Nanobody edits at the tryptophan-centred face of a putative bilaterian transcription coactivator

A tryptophan marks the most distinctive part of this site. It belongs to the target, a putative transcription coactivator from Bilateria, and lies beside a tyrosine and a phenylalanine. The binder was a nanobody, a single antibody domain that reaches its target mainly through three loops, CDR1 to CDR3. Structures and outcomes alike were computed; what follows is a model's forecast of binding, not an observation of it.

Target sequence: MSFNVGDRVFAKVRGYPPWPARVEDCIGDKSKPKAQKYSVLFYGTYETATLGPKDLFAYKDFKDKYGQQQKRKFFNEGLWEIENNPTVTPPGLGGLAAKLQ

Starting nanobody sequence: QVQLQESGGGLVQAGGSLRLSCAAAGRTDGIIATGWFRQAPGKEREFVGTMTGVFGRTYYADSVKGRFIISRDNAKNTVYLQMNSLKPEDTAVYYCAAGVRVNEFGGVEYYWGQGTQVTVSS

Residues are numbered sequentially along each chain. The tryptophan is Trp19, with Tyr16 and Phe42 as its aromatic neighbors. In the starting model, CDR2 of the binder lay over this group and along the target strand from Tyr46 to Ala49. CDR1 reached Tyr46, Lys73, Phe74 and Leu93, while CDR3 covered the helix bearing Glu77, Trp80 and Glu81 and the loop around Pro91. Each mutant below carried one edit to the running best, which at first was the starting design.

1. Thr50→Met, in CDR2, scored level with the running best, which stayed unchanged. Thr50 had made only marginal contact with the target's Leu96. The longer Met50 lay against Leu93 instead, and elsewhere the binder's Ala97 met Leu100 and its Arg101 hydrogen-bonded to the backbone of Gly44. The added nonpolar contact was probably too modest to matter.

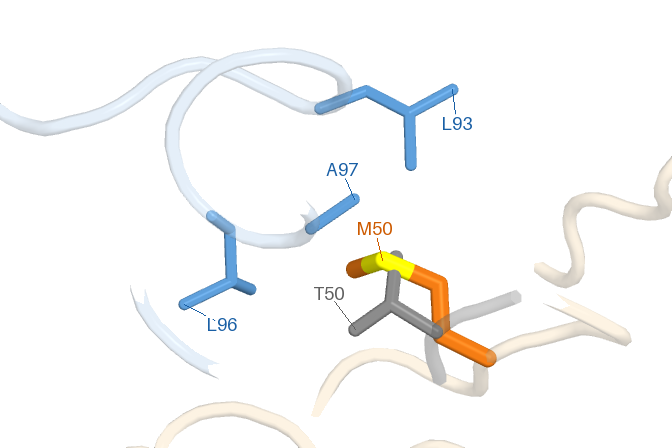
Close-up of the Thr50→Met edit, with the old side chain in gray, the new one in orange, and the target's Leu93, Leu96 and Ala97 in blue. Each close-up shows one of several predicted models, with close polar atoms joined by dashes; some don't hold up in repeat predictions, and the text doesn't count them.

2. Tyr110→Asn, in CDR3, also ranked about equal to the running best and was not carried forward. The Tyr110 side chain had hydrogen-bonded to the backbone of the target's Pro91 and packed against Leu96. Asn110 kept only slight contact with Gly94, Gly95 and Leu96. Arg101 of the binder gained a hydrogen bond to the backbone of Gly44, which may have offset part of the loss.

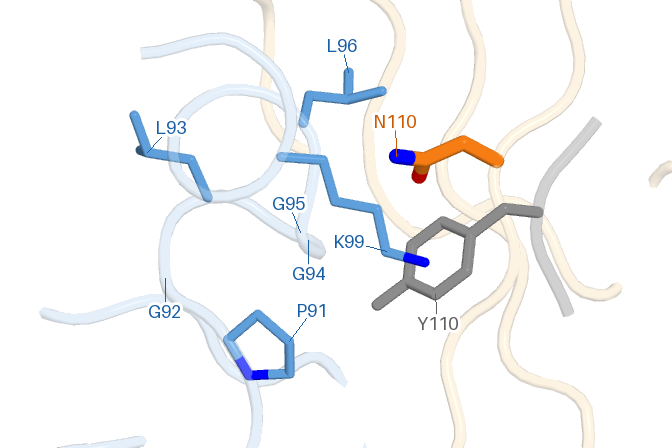
Close-up of the Tyr110→Asn edit, with the target's Pro91, Gly92, Leu93, Gly94, Gly95, Leu96 and Lys99.

3. Arg57→Ser, in CDR2, was predicted to bind about as well as the running best, so the design stayed as it was. The Arg57 side chain had hydrogen-bonded to the backbone of the target's Thr48. Ser57 was too short to replace that bond and only grazed Glu47. The level score suggests that the bond had contributed little overall.

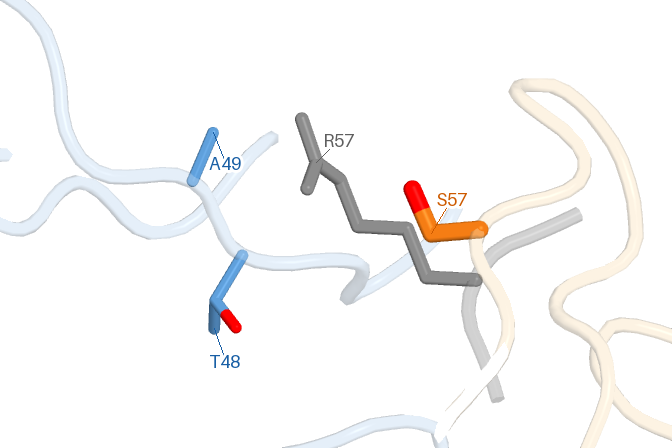
Close-up of the Arg57→Ser edit, with the target's Thr48 and Ala49.

4. Arg57→Lys, at the same CDR2 position, again brought no clear change in rank, and Arg57 was retained. Lysine preserved the positive charge, yet the hydrogen bond to the backbone of Thr48 disappeared, leaving slight contact with Thr48 and Ala49. As with serine, losing the bond carried no visible penalty, so neither the charge nor the bond appeared decisive here.

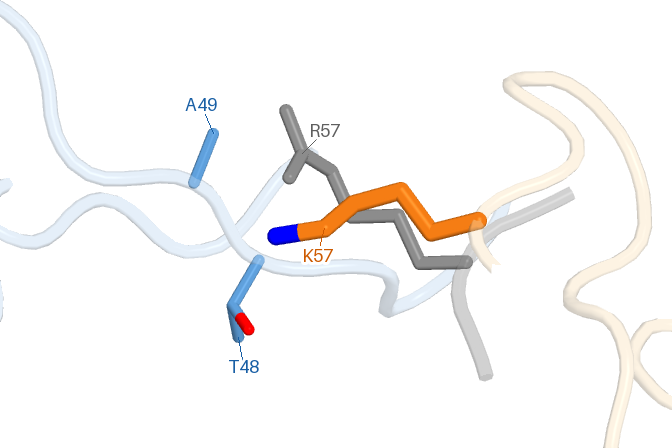
Close-up of the Arg57→Lys edit, with the target's Thr48 and Ala49.

5. Arg57→Phe scored above the running best and replaced it. This edit also gave up the hydrogen bond to Thr48, but Phe57 packed against the target's Val13, Phe42, Glu47, Thr48 and Ala49. Nearby, the binder's Ile32 gained contact with Thr45 and Phe55 with Val13, while Arg101 bonded to the backbone of Gly44. The likely reason is that a broad aromatic side chain covered more of this strand than arginine, serine or lysine had.

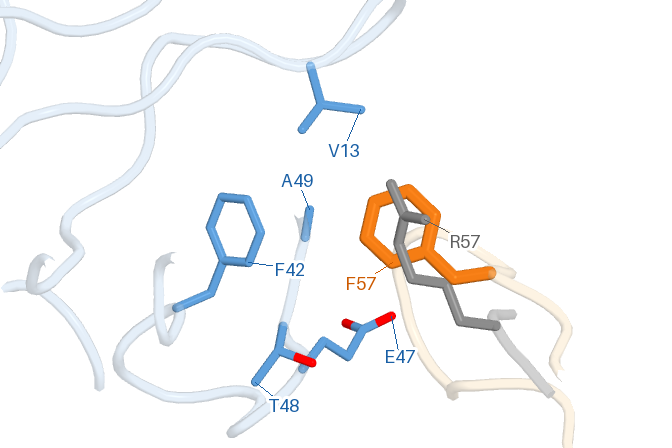
Close-up of the Arg57→Phe edit, with the target's Val13, Phe42, Glu47, Thr48 and Ala49.

6. Phe55→Gly, in CDR2, ranked far lower than the running best and was dropped. Phe55 had packed against the target's Val13, Tyr16, Trp19, Phe42 and Glu47, and its backbone had hydrogen-bonded to Glu47. Gly55 retained the backbone bond alone. The binder also settled in a different placement, in which Val54 lost its contacts with Tyr16 and Glu104 came close to the like-charged Glu77. Removing the whole aromatic side chain probably cost much of the hold on the tryptophan group, though the altered placement blurs the comparison.

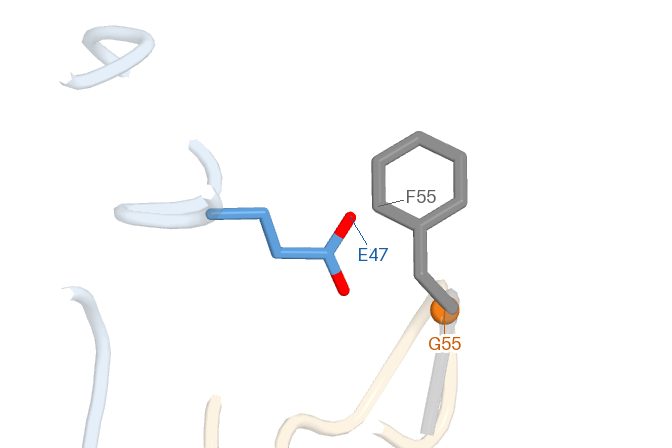
Close-up of the Phe55→Gly edit, with the old binder laid onto the new pose and the target's Glu47 drawn.

7. Gly53→Asn, in CDR2, was predicted to bind better than the running best and became the new one. Gly53 had made minimal contact with the target's Glu47; Asn53 made similarly slight contact with Glu47, Lys73 and Phe74. Ile32 of the binder even lost its contact with Thr45. These contacts do not account for the improvement, and its cause remains open.

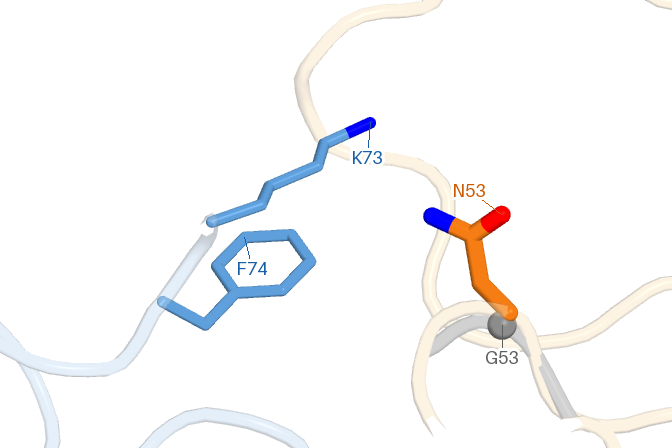
Close-up of the Gly53→Asn edit, with the target's Lys73 and Phe74.

8. Gly30→Leu, in CDR1, scored much the same as the running best, and glycine was kept. Gly30 had been at the fringe of the interface, near the target's Phe74. Leu30 was scarcely more engaged, touching Lys73 and Phe74 lightly, although the backbone of Thr28 gained a hydrogen bond to Lys73. A larger nonpolar side chain evidently found little surface to cover here.

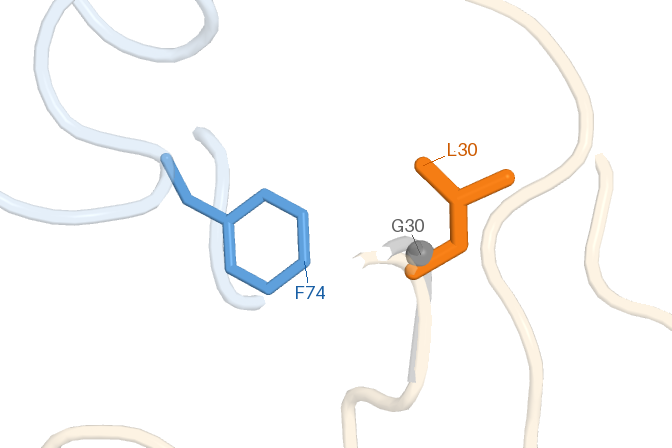
Close-up of the Gly30→Leu edit, with the target's Phe74.

9. Phe55→Asn fell far below the running best, which was left unaltered. Asn55 kept the backbone hydrogen bond to the target's Glu47 and added side-chain bonds to Tyr16 and Glu47. It nevertheless lost the packing on Val13, Tyr16, Trp19 and Phe42. The binder's placement changed again, and Val54 lost its contacts with Tyr16. New polar bonds apparently could not repay the lost aromatic packing, with the same caution about the moved binder.

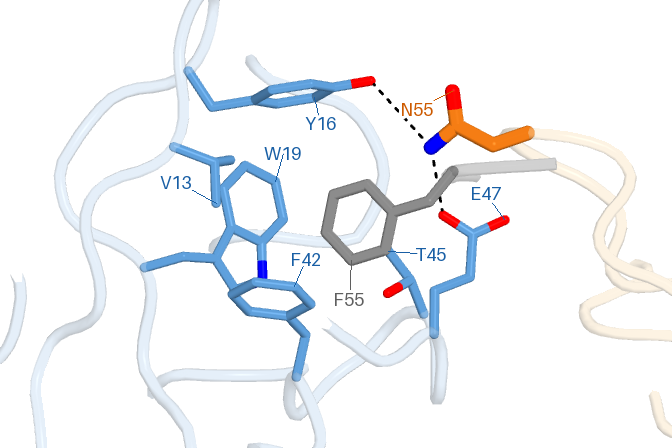
Close-up of the Phe55→Asn edit, with the target's Val13, Tyr16, Trp19, Phe42, Thr45 and Glu47.

10. Ile32→Leu, in CDR1, ranked higher than the running best and was carried forward. Ile32 had packed against the target's Tyr46, Phe74 and Leu93. Leu32 held all three and added Thr45. Because the two side chains are isomers, equally nonpolar, the gain presumably came from a difference in shape.

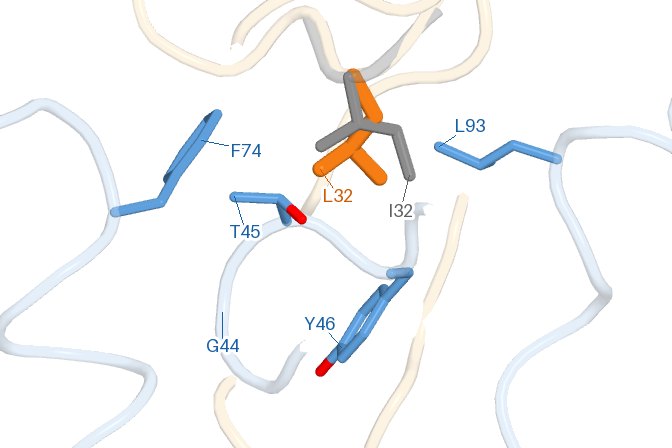
Close-up of the Ile32→Leu edit, with the target's Gly44, Thr45, Tyr46, Phe74 and Leu93.

11. Phe55→Leu was predicted to bind far worse than the running best and was rejected. Leu55 still packed against the target's Tyr16, Phe42 and Glu47 and kept the backbone bond to Glu47, but it no longer met Val13 or Trp19. Nearby, Phe57 lost its packing on Glu47 and Thr48, and the Tyr59 side chain lost its bond to the backbone of Thr48. Leucine is nonpolar but has no aromatic ring, which suggests that greasiness alone did not satisfy this position.

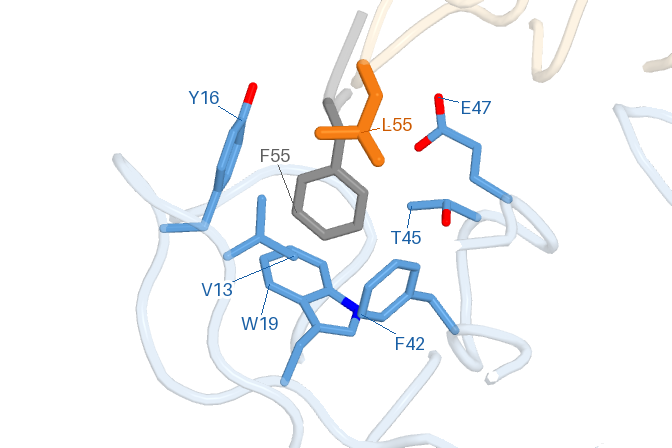
Close-up of the Phe55→Leu edit, with the target's Val13, Tyr16, Trp19, Phe42, Thr45 and Glu47.

12. Phe55→Tyr also scored far below the running best, so Phe55 remained. Tyr55 retained the ring, the backbone bond to the target's Glu47, and packing on Val13, Tyr16, Phe42 and Glu47. Its contact with Trp19 was gone. Elsewhere the binder's Leu32 and Ala33 lost Leu93, and Tyr59 lost its bond to the backbone of Thr48. The extra hydroxyl, polar and slightly bulky, may have been poorly accommodated.

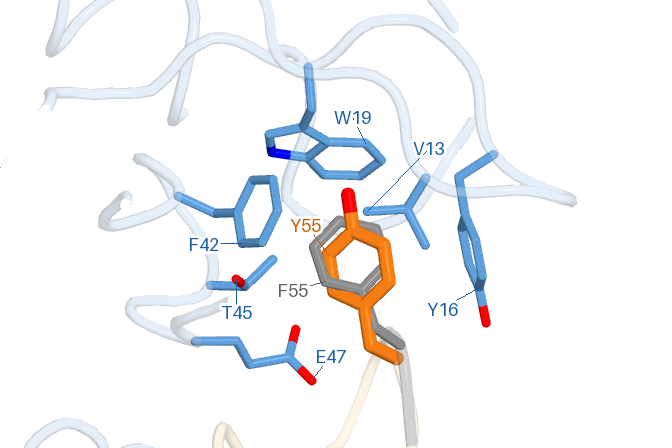
Close-up of the Phe55→Tyr edit, with the target's Val13, Tyr16, Trp19, Phe42, Thr45 and Glu47.

13. Asp29→Gln, in CDR1, matched the running best in score and was not adopted. Residue 29 hydrogen-bonded to the target's Lys73 through its backbone, and Gln29 preserved that bond. Thr50 of the binder also gained contact with Gly94. Removing a negative charge close to a lysine might have been expected to hurt, but the model showed no clear cost.

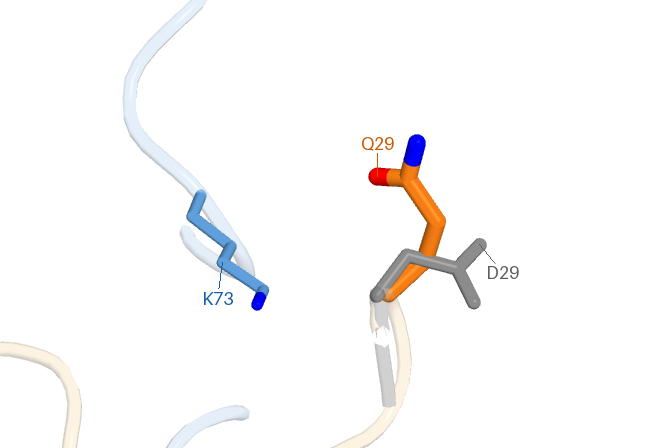
Close-up of the Asp29→Gln edit, with the target's Lys73.

14. Val108→Arg, in CDR3, ranked below the running best, and valine was kept. Val108 had packed against the target's Tyr46 and Pro91. Arg108 stayed on Pro91 and its side chain hydrogen-bonded to that residue's backbone, but contact with Tyr46 was lost. A long, charged side chain was probably a poor exchange for a compact nonpolar one here.

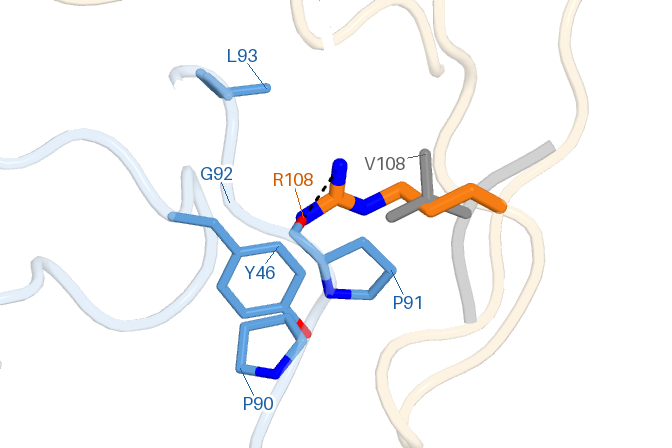
Close-up of the Val108→Arg edit, with the target's Tyr46, Pro90, Pro91, Gly92 and Leu93.

15. Leu32→Gly, in CDR1, was predicted to bind far worse than the running best and went no further. Leu32 had packed against the target's Thr45, Tyr46, Phe74 and Leu93; Gly32 had only faint contact with Glu47 and Leu93. Phe57 also lost its packing on Glu47. The probable cause was the loss of a nonpolar side chain that had touched four target residues.

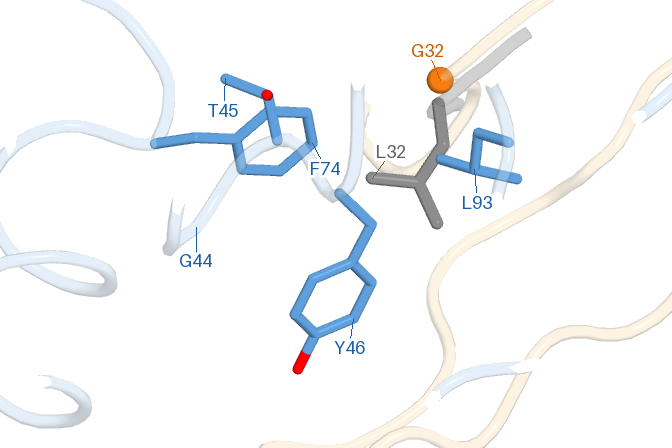
Close-up of the Leu32→Gly edit, with the target's Gly44, Thr45, Tyr46, Phe74 and Leu93.

16. Val54→Tyr, in CDR2, scored far below the running best, which kept its valine. Val54 had packed against the target's Tyr16, Trp19, Thr45 and Phe74, with a backbone hydrogen bond to Tyr16. Tyr54 kept most of this, added a side-chain bond to Arg72 and a backbone bond to Glu47, and exchanged Phe74 for Lys73. Arg101 of the binder lost its packing on Glu77. The added contacts did not help, perhaps because the side chain was too large for the space.

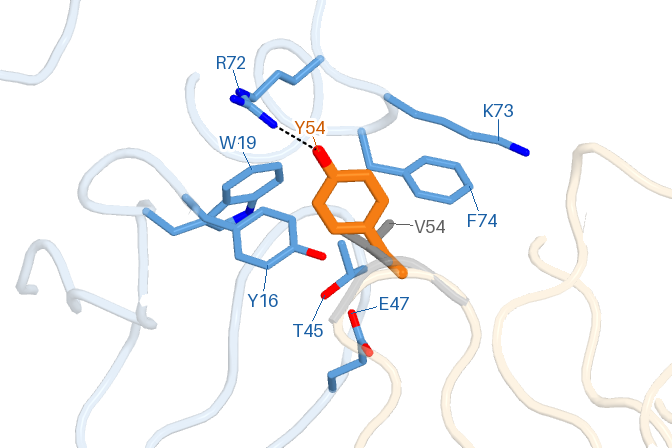
Close-up of the Val54→Tyr edit, with the target's Tyr16, Trp19, Thr45, Glu47, Arg72, Lys73 and Phe74.

17. Gly30→His, in CDR1, ranked about level with the running best and was not taken up. His30 made only light contact with the target's Phe74 and Glu77, much as Gly30 had with Phe74 alone. The backbone bond from Asp29 to Lys73 disappeared without a clear penalty. Like leucine before it, histidine seemed to sit too far out to matter much.

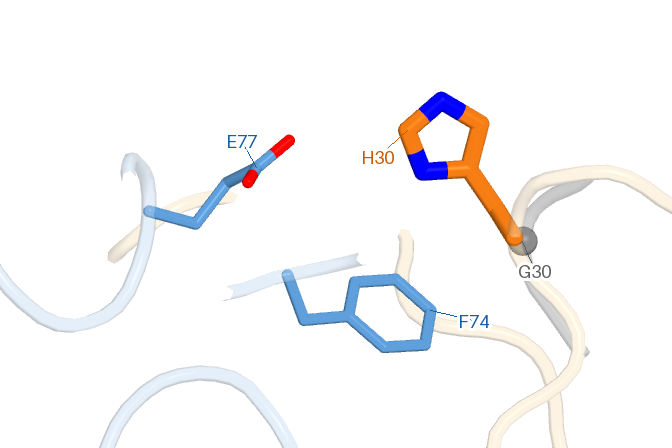
Close-up of the Gly30→His edit, with the target's Phe74 and Glu77.

18. Val54→Gln, in CDR2, was predicted to bind worse than the running best, and Val54 stayed. Gln54 kept the backbone bond to the target's Tyr16 and packing on Trp19 and Thr45, but lost its packing on Tyr16 and Phe74. Leu32 and Ala33 of the binder also lost Leu93, and Tyr59 lost Gly94, while the Tyr110 side chain gained a bond to the backbone of Gly92. A longer, polar side chain probably suited this largely nonpolar spot less well.

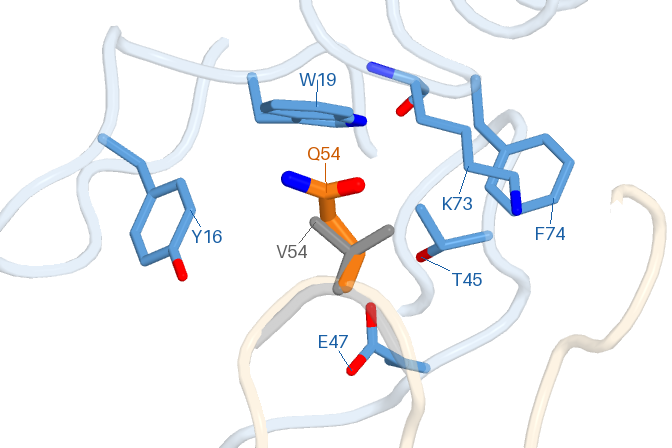
Close-up of the Val54→Gln edit, with the target's Tyr16, Trp19, Thr45, Glu47, Lys73 and Phe74.

19. Gly106→Ser, in CDR3, scored below the running best and was set aside. Gly106 had lightly touched the target's Tyr46, Val88, Pro90 and Pro91. Ser106 formed hydrogen bonds to Glu81 and Asn85, and around it Arg101 gained packing on Gly44 and Phe105 on Trp80, while Glu104 lost Trp80. On contacts alone the mutant looked no poorer, so the lower score remains unexplained.

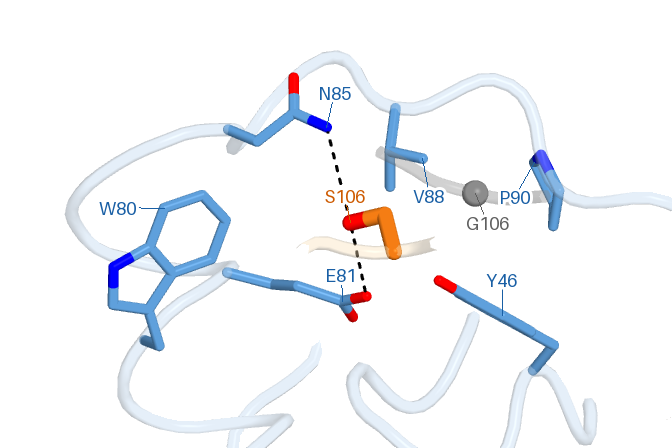
Close-up of the Gly106→Ser edit, with the target's Tyr46, Trp80, Glu81, Asn85, Val88 and Pro90.

The overall best was therefore the design that combined Arg57→Phe, Gly53→Asn and Ile32→Leu. It ranked far above the starting nanobody, and its interface was modelled with confidence.

Final nanobody sequence: QVQLQESGGGLVQAGGSLRLSCAAAGRTDGILATGWFRQAPGKEREFVGTMTNVFGFTYYADSVKGRFIISRDNAKNTVYLQMNSLKPEDTAVYYCAAGVRVNEFGGVEYYWGQGTQVTVSS

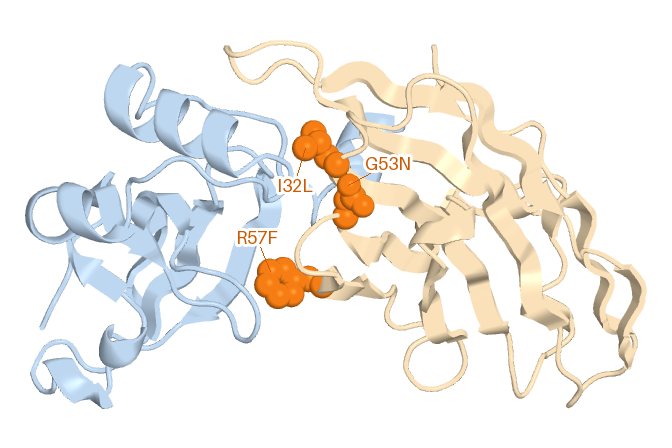
The whole final complex, with the target in pale blue, the binder in pale orange, and the side chains that differ from the start as orange spheres.

For this target, the predictions favor a nonpolar CDR2 centered on phenylalanine at position 55. Glycine, asparagine, leucine and tyrosine there all scored far lower, and all four lost contact with Trp19, although the first two also moved the binder. Position 54 favored compact, nonpolar valine over large tyrosine or polar glutamine; both replacements lost Phe74. Position 57 favored phenylalanine, whose broad ring lay along Glu47, Thr48 and Ala49, whereas arginine, lysine and serine ranked about equally with one another.

In CDR1, position 32 called for a branched nonpolar side chain facing Tyr46, Phe74 and Leu93, with leucine ahead of isoleucine and glycine far behind. In CDR3, valine at 108 outscored arginine, and glycine at 106 outscored serine, each on the evidence of a single edit. Asparagine at 53 also improved the prediction, for reasons the contacts do not reveal.

Positions 29, 30, 50 and 110 tolerated the edits tried, although 50 and 110 were examined only in the starting design. Arg101, which formed a salt bridge with Glu81 and a hydrogen bond to Tyr46 in the final model, was never edited, so its importance is plausible but untested. The main things to avoid are trading nonpolar packing around Trp19 and Phe74 for polar groups, overfilling position 54, and counting new hydrogen bonds as gains in themselves: several mutants gained such bonds and still ranked lower.